# A nanobody on a DsrE-like protein: what each contact residue does

Target, a DsrE-like protein (possibly one domain of it): MKLLIRLHTPTEMASYEGCALALTLATFGHEVQLYLDAPVFGFLMQPNSRLQGMIQALELYDMPPAWLPDDVFSGWIAGMLPTDLATQLVLIPEEVNLQVFEQILTF

Starting binder, a nanobody: DVQLQASGGGSVQAGGSLRLSCVASQNVSTIPQMGWYRQVPGSQRERVALINRDTIYYAGSVEGRFTISRDNAKNSIYLQMNNLKPEDSAVYYCRAYNYGIYWGQGTQVTVSS

Structure prediction before any mutation:
């Protein structure tokens, strides 16, 4: 199954639940893409937050880098992060076809 | 689907150089993220060098010695490895992100003291 998990709700619990589901689904062999929307950037920038820990782990689970919105602010945020986080993030590619995802889940 | 063909591994003495090549089946200018990883048996795979859109990242242990580059005309990325050390010995893998994660086959690098 190909799934998009969007993190939007500005609470640590929601971001953690979305990431935990993403990792669990990937372990069962599903193709999972994370998308981090601007409301969660405060947790992304907070040292040792649960979100930082989950994003740093994406490579360990052979998951794709998480998407950020393709805008100047998101690029700036990514540029301020340490290497272990910045390498796990990419601005959402141009011409993404969301119809390839069988489900889109927002947290 | 991106198919990746890695080559260029081998044996060298410490202080030597090697150049790894990875040819992609698609235009590398359109692939959002490509890079080199390495693994020693019994250890976790380590990111060595990564091209993430317009930004290049290196592992601290290789910075200043390794150079990743992209040649769009040849649909390839390279890893120039200079001043090699025994701790650089590993299987090196090319990796691409393009809507999914794709790996090349490993190429062995062995550095003798």
């Amino acid at each position: 199954m190909k799934l998009l998990i969007r993190l939007h709700t500005p609470t640590e619990m929601a971001s953690y639940e979305g990431c935990a589901l993403a990792l669990t689904l990937a372990t069962f062999g599903h193709e999972v893409q994370l998308y981090l929307d601007a409301p969660v950037f405060g947790f992304l920038m907070q040292p040792n937050s649960r979100l930082q820990g989950m994003i740093q782990a994406l490579e360990l689970y052979d998951m794709p880098p998480a998407w950020l919105p393709d805008d100047v602010f998101s690029g700036w945020i990514a540029g301020m992060l340490p290497t272990d986080l910045a390498t796990q993030l990419v601005l959402i590619p141009e011409e993404v076809n969301l119809q390839v995802f069988e489900q889109i889940l927002t947290f | 689907d991106v198919q990746l063909q890695a080559s260029g591994g081998g044996s060298v003495q410490a202080g030597g150089s090697l150049r790894l090549s990875c040819v992609a089946s698609q235009n590398v200018s359109t692939i959002p993220q490509m890079g080199w990883y390495r693994q020693v048996p019994g250890s976790q795979r380590e990111r060595v060098a990564l091209i993430n859109r317009d930004t290049i990242y290196y592992a601290g242990s290789v910075e200043g010695r390794f150079t990743i580059s992209r040649d769009n005309a040849k649909n390839s990325i390279y890893l120039q490895m200079n001043n090699l050390k025994p701790e650089d010995s590993a299987v090196y893998y090319c990796r691409a992100y393009n809507y999914g994660i794709y790996w090349g086959q490993g190429t062995q690098v062995t550095v003798s003291s």

## The site

What does the binder face? Residues are numbered sequentially along each chain as shown. The target offers a helix segment with L58 and E59, a loop running through D62, M63, P64 and P65, the helix end at T83, A86, T87 and Q88, and a strand at L89, V90 and L91. The surface is therefore mostly greasy or neutral, with acidic points at E59 and D62.

How does the starting binder sit there? Its CDR2 residues L50, N52 and Y57 lie along the helix end, and R53 reaches V90. CDR1 adds Q33, whose side chain hydrogen-bonds to the backbone of T87. In CDR3, Y97 and I101 cover the proline loop, while the framework residues Y37 and R47 engage E59.

How are effects judged? No one has tested these proteins in the lab: both the structures and the verdicts are computed, each verdict resting on how well a structure prediction model rates the interface.

## CDR3 tyrosines and their neighbors

Problem: What happens when the mutant combines L50A in CDR2 with Y97P in CDR3?

Solution: The pair is predicted to be severely damaging, so the starting binder remains the working design. There, L50 rests against the target's T87, while Y97 hydrogen-bonds to the target's Q33 and W67 and covers P64 and P65. The mutant has no reliably predicted pose. Both replacements are smaller, which probably costs contact, but the pair cannot say which mutation matters more.

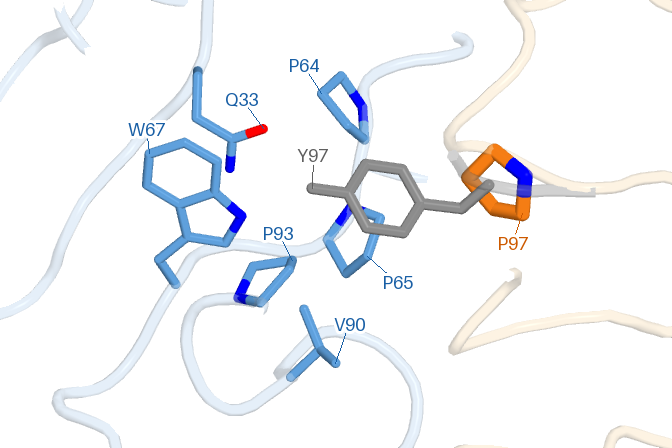
Y97P, with the old side chain in gray, the new one in orange and target residues including P64, P65 and W67 in blue, laid onto the earlier design's pose. Each close-up shows one of several predicted models, with close polar atoms joined by dashes; the text goes by what most predictions agree on, which may be fewer bonds.

Problem: Can Y97H and Y99G together replace the two CDR3 tyrosines?

Solution: A large loss of affinity is expected, and the working design stays. Y97 has the contacts just described, and Y99 touches the target's V96. With the mutant's placement uncertain, its new contacts cannot be read. Glycine has no side chain to offer V96, a likely part of the problem, though the two mutations are not separated.

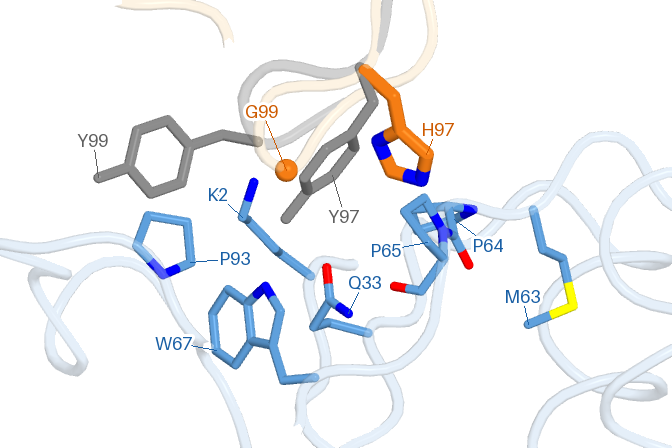
Y97H and Y99G laid onto the earlier design's pose, near the target's P64, P65, W67 and P93.

Problem: How does Y99F, which only removes a hydroxyl, compare?

Solution: This mutation is expected to enhance affinity, and it is carried forward. Y99 touches only V96, whereas F99 also packs against W67, P93 and E95. A fully nonpolar ring probably suits this largely greasy patch better.

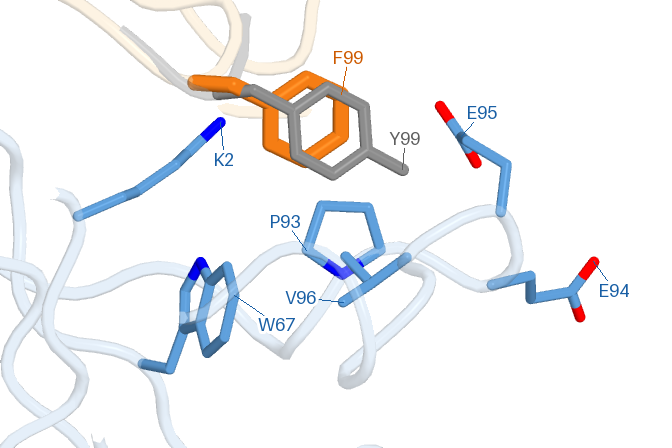
Y99F beside the target's W67, P93, E95 and V96.

## CDR2 on the helix end, with CDR1 alongside

Problem: What do N52S and Y57V do together in CDR2?

Solution: The predicted effect is strongly negative, and neither mutation is kept. N52 hydrogen-bonds to the backbone of A86 and L89, while Y57 lies over T83, A86 and T87. The mutant yields no dependable pose. Both new side chains are smaller and may reach less of the helix end, but the blame cannot be divided.

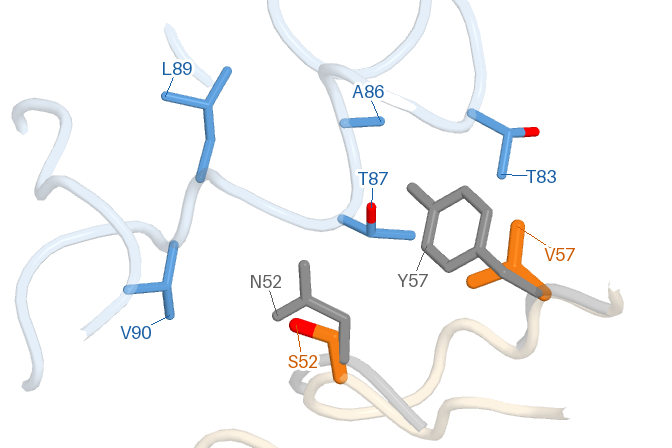
N52S and Y57V laid onto the earlier design's pose, near the target's T83, A86, T87 and L89.

Problem: Can the binder take Q33L in CDR1 along with I101D in CDR3?

Solution: No; the model expects this pair to reduce affinity greatly, and the working design is unchanged. The binder's Q33 hydrogen-bonds to the backbone of T87, and I101 packs against D62, M63 and P64. No trustworthy arrangement replaces them. An aspartate set near the target's D62 would probably meet like charge, although Q33L may contribute as well.

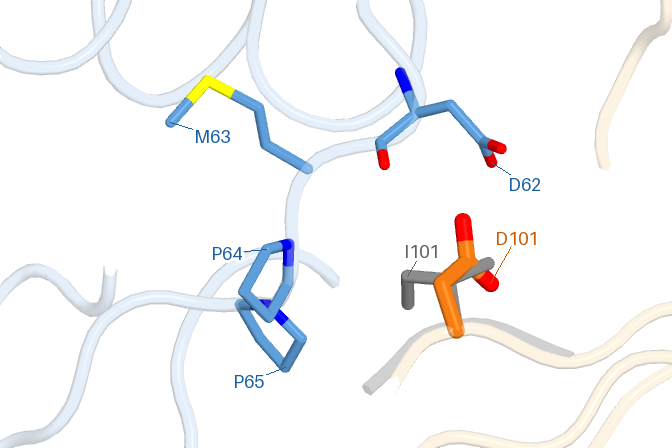
I101D laid onto the earlier design's pose, near the target's D62, M63, P64 and P65.

Problem: Is the hydroxyl of Y57 needed, or will Y57F do?

Solution: Y57F is predicted to be damaging, though less drastically than the paired CDR2 mutations, and Y57 stays. Before and after, the ring packs against the same three residues, T83, A86 and T87. The listed contacts therefore do not explain the drop; the lost hydroxyl is the only chemical difference.

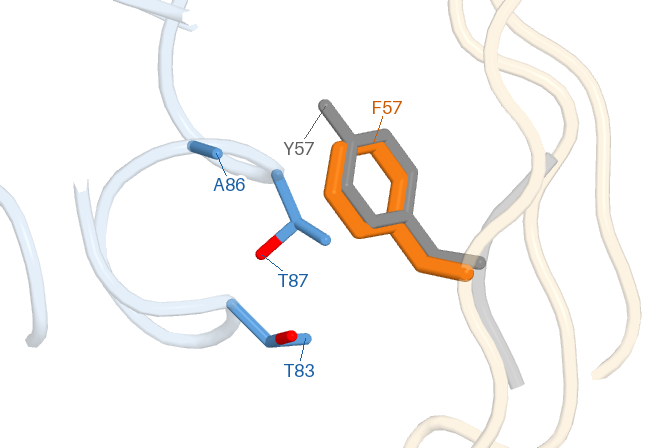
Y57F over the target's T83, A86 and T87.

Problem: What if R53L swaps a charged CDR2 side chain for a greasy one?

Solution: Affinity is expected to fall sharply, so R53 is retained. In the working design it forms a salt bridge with D70 and packs against V90 and L91. L53 keeps only L91. Elsewhere, I101 loses D62 and M63, and W103 loses its hydrogen bond to D62. Leucine cannot pair with an acid, which probably accounts for part of the loss.

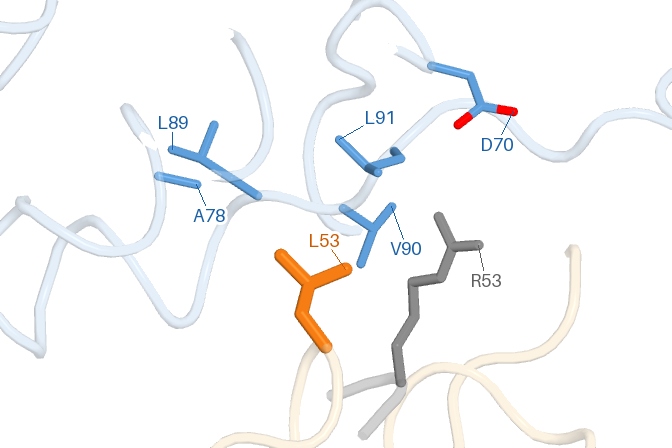
R53L near the target's D70, V90 and L91.

Problem: How does L50S fare as a single mutation?

Solution: It is predicted to be highly damaging, and L50 is kept. This residue packs against T87, and the mutant has no pose firm enough to interpret. Serine is smaller and more polar, so it likely fills the spot poorly. Because nothing else changes, the effect belongs to position 50.

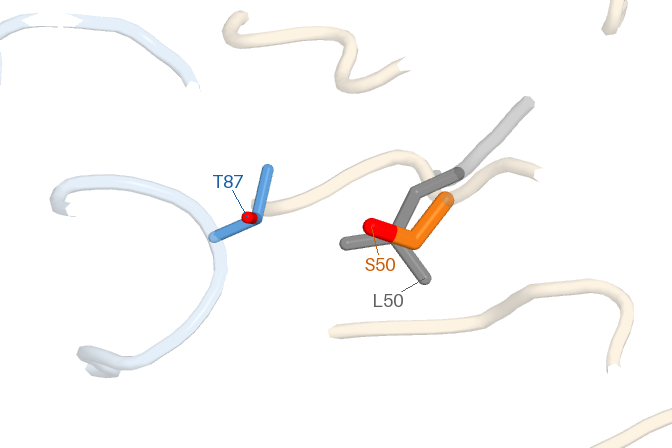
L50S near the target's T87.

## Anchors shared by the three loops

Problem: Can Y57S and Y97G strip the rings from CDR2 and CDR3 at once?

Solution: The model calls this mutant strongly unfavorable, and the working design stands. Y57 covers T83, A86 and T87; Y97 covers P64 and P65 and hydrogen-bonds to the target's Q33 and W67. The replacement pose is unreliable. Losing two aromatic side chains probably removes much of the packing, but their shares are unknown.

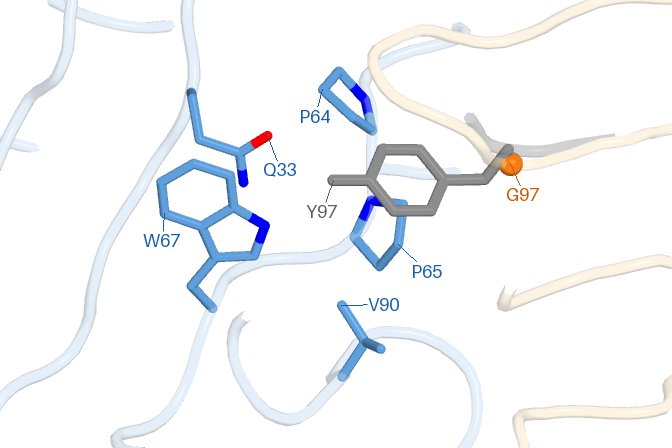
Y97G laid onto the earlier design's pose, near the target's Q33, P64, P65 and W67.

Problem: Do L50I and Y97I, both still greasy, serve as substitutes?

Solution: Together they are expected to weaken binding severely, and both are dropped. L50 sits on T87, and Y97 combines packing on the prolines with hydrogen bonds. The new contacts are too uncertain to describe. Isoleucine cannot make the side-chain hydrogen bonds of tyrosine, a plausible cause, though L50I is not cleared.

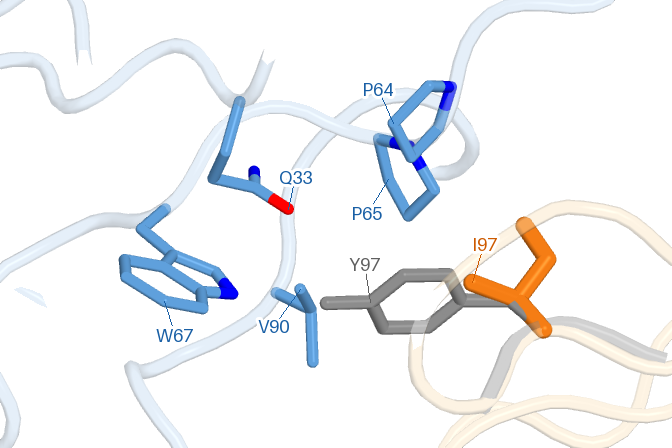
Y97I laid onto the earlier design's pose, near the target's Q33, P64, P65 and W67.

Problem: What does Q33V do alone in CDR1?

Solution: The predicted effect is negative, and large; Q33 remains. Its side chain supplies the hydrogen bond to the backbone of T87, and the mutant settles into no clear pose. Valine's side chain cannot hydrogen-bond, which likely explains the drop.

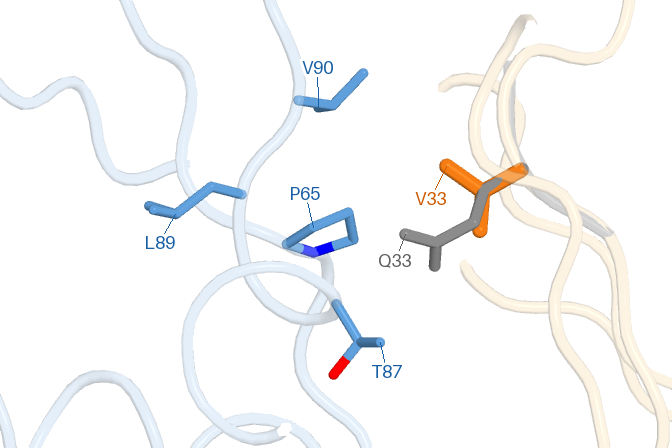
Q33V laid onto the earlier design's pose, near the target's P65, T87, L89 and V90.

Problem: Are the conservative mutations Y97F and I101V acceptable together?

Solution: They are predicted to be very damaging as a pair, so neither enters the working design. Y97 hydrogen-bonds to the target's Q33 and W67, and I101 packs on the loop from D62 to P64. Their replacements cannot be placed with confidence. Phenylalanine lacks the hydroxyl and valine is slightly smaller; either change, or both, could be responsible.

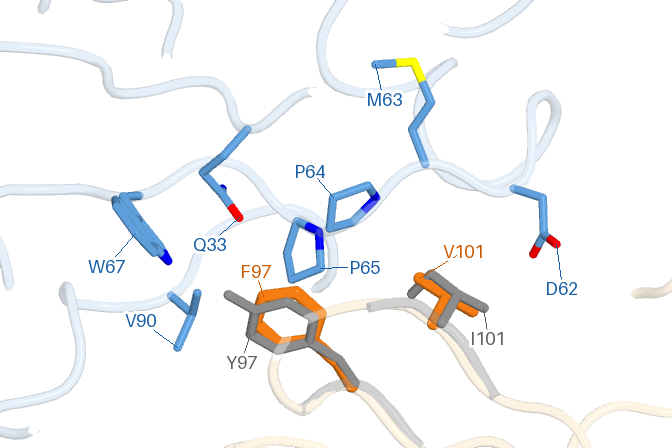
Y97F and I101V laid onto the earlier design's pose, near the target's D62, M63, P64, P65 and W67.

## CDR2 and the length of CDR3

Problem: What follows from N52Q in CDR2 joined with R95K in CDR3?

Solution: The pair is predicted to be advantageous and becomes the working design. Q52 keeps the hydrogen bonds to the backbone of A86 and L89. R95 makes only marginal contact with D62 and M63, whereas K95 forms a salt bridge with E59. F99 gains I92 but loses P93 and E95, and R53 loses V90. The new charge pair may help, but the gain cannot be assigned to one mutation.

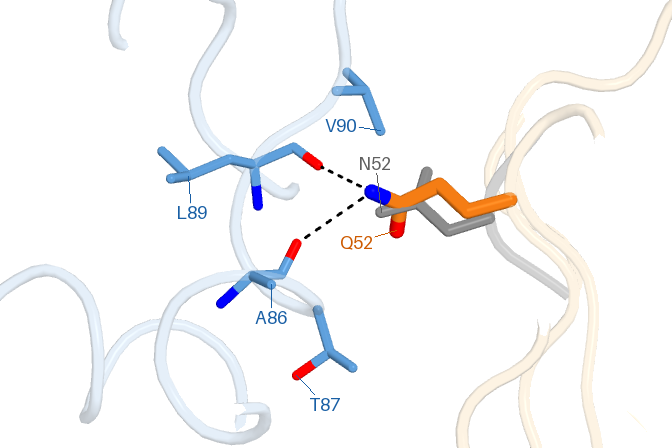
N52Q near the target's A86, T87, L89 and V90.

Problem: Can acids enter both CDR1 and CDR3 through P32D and F99D?

Solution: This mutant is expected to lose a great deal of affinity and is set aside. P32 has no steady target contact, while F99 packs against W67 and I92. No convincing pose emerges. A charged aspartate is probably a poor match for those greasy neighbors, though P32D may also do harm.

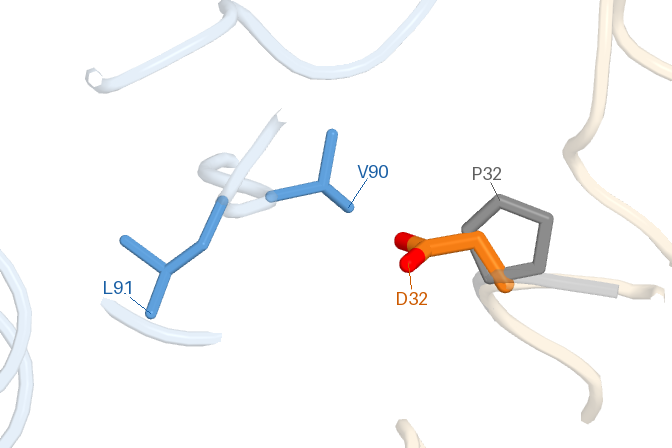
P32D laid onto the earlier design's pose, near the target's V90 and L91.

Problem: Do R53Q and F99W change the balance?

Solution: They are predicted to be tolerated, with no clear change, so the working design keeps R53 and F99. Q53 gives up the salt bridge with D70 but packs against V90 and L91 and hydrogen-bonds to the backbone of L91. W99 keeps W67, trades I92 for V96, V100 and F101, and the K95 salt bridge with E59 disappears. Gains and losses may offset each other.

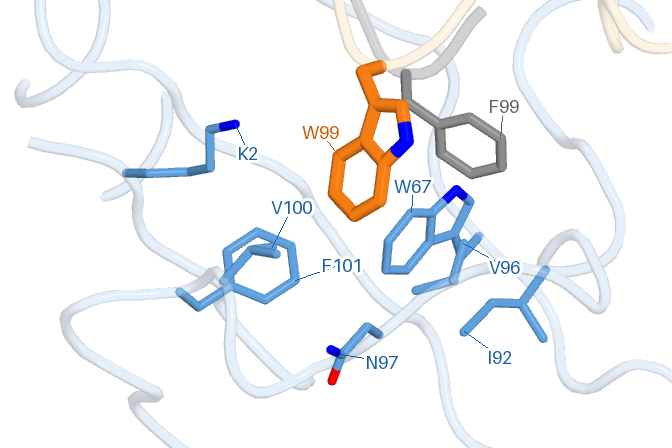
F99W near the target's W67, I92, V96, V100 and F101.

Problem: What do Q52N and Y97R do, one restoring asparagine and the other adding charge?

Solution: The mutant is expected to enhance affinity and becomes the working design. N52 keeps the backbone hydrogen bonds of Q52 and adds packing on T87. Y97 gives way to R97, which forms a salt bridge with E59, hydrogen-bonds to Q88 and the backbone of M63, and still covers P64 and P65. The pose shifts, and Y37 and R47 release E59. Opposite charge probably favors R97, but this pair alone does not prove it.

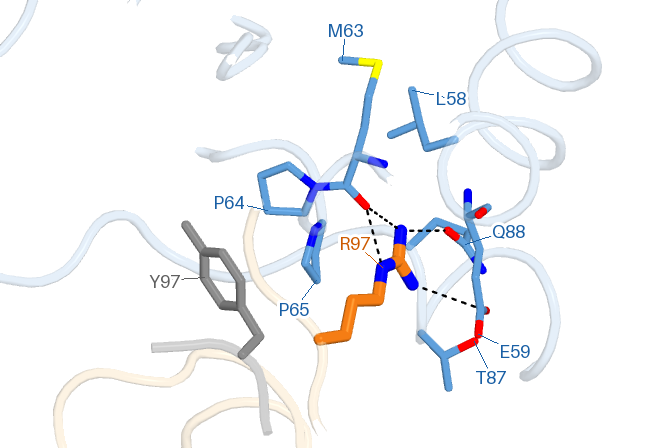
Y97R near the target's E59, M63, P64, P65 and Q88.

Problem: Does R97Y, tested alone, clarify the role of position 97?

Solution: It does: the reversal is predicted to be sharply damaging, and R97 stays. Y97 regains V90 and a hydrogen bond to W67 but loses the salt bridge with E59 and the hydrogen bonds to M63 and Q88. Y37 and R47 return to E59, evidently without making up the difference. In this setting, arginine itself matters, probably through its charge.

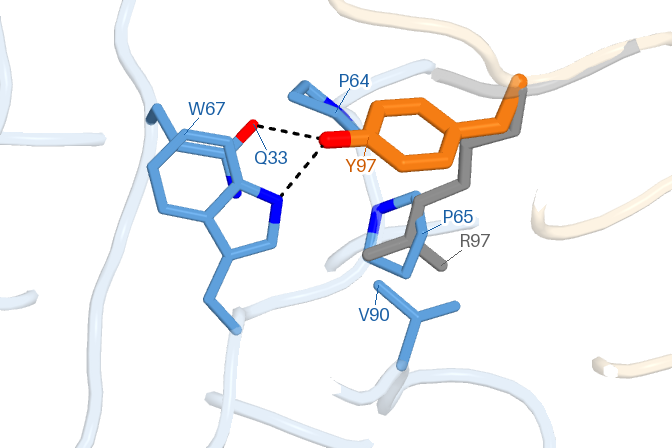
R97Y, with the old binder laid onto the new pose, near the target's P64, P65, W67 and V90.

Problem: Does N98D, next door, matter?

Solution: It is predicted to be neutral, and the working design keeps N98. Either residue only grazes D62, M63 and P64. R97 gains a hydrogen bond to the backbone of T87, yet the verdict hardly moves. A side chain with so little contact probably has little influence.

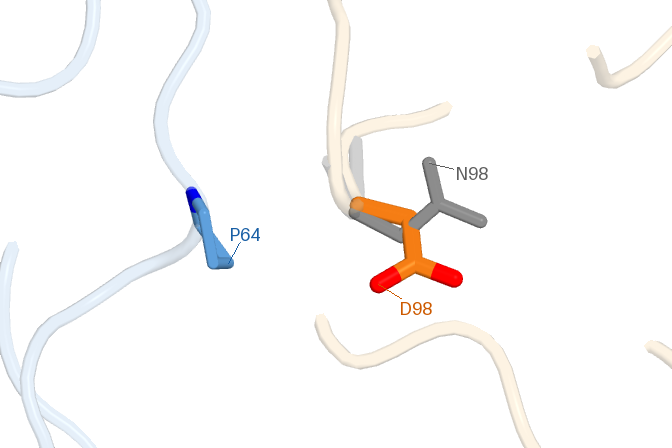
N98D near the target's P64.

## The final interface

The best design overall is the one carrying R95K, Y97R and Y99F, with N52 as at the start. It is predicted to be far better than the starting binder, with a confidently modelled interface: DVQLQASGGGSVQAGGSLRLSCVASQNVSTIPQMGWYRQVPGSQRERVALINRDTIYYAGSVEGRFTISRDNAKNSIYLQMNNLKPEDSAVYYCKARNFGIYWGQGTQVTVSS

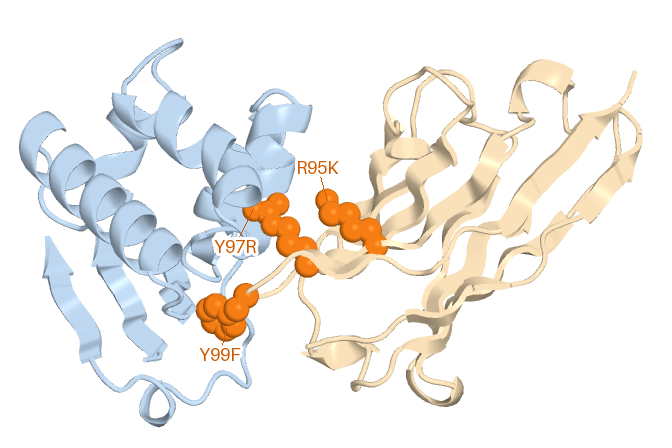
The whole final complex, with the target in pale blue, the binder in pale orange and the side chains that differ from the start as orange spheres.

## What this target wants from a binder

Which positions carry the interface? The predictions favor a positive charge facing E59. R97 has the clearest support, since reverting it alone is costly; K95 also pairs with E59, but its mutation was tested only alongside another. Before the pose shifted, every replacement tried for Y97 fared badly, always in a pair, so arginine's advantage may depend on its surroundings.

What does the helix end ask for? The predictions favor Q33 for its hydrogen bond to T87, leucine at 50, and tyrosine at 57, where even phenylalanine is worse. At 52, asparagine and glutamine both reach the backbone of A86 and L89; serine appears only in a failed pair. At 53, arginine is preferred to leucine, while glutamine is tolerated alongside F99W.

What suits the greasy patches? Position 99 favors a nonpolar aromatic: phenylalanine improves on tyrosine, and tryptophan is tolerated in its pair. Isoleucine at 101 is the safest choice, though its alternatives were never tested alone.

What is best avoided? The predictions argue against losing the hydrogen bond from Q33, shrinking L50, or making R53 greasy. They also advise caution, since the evidence comes from pairs, about putting acids at 99 or 101.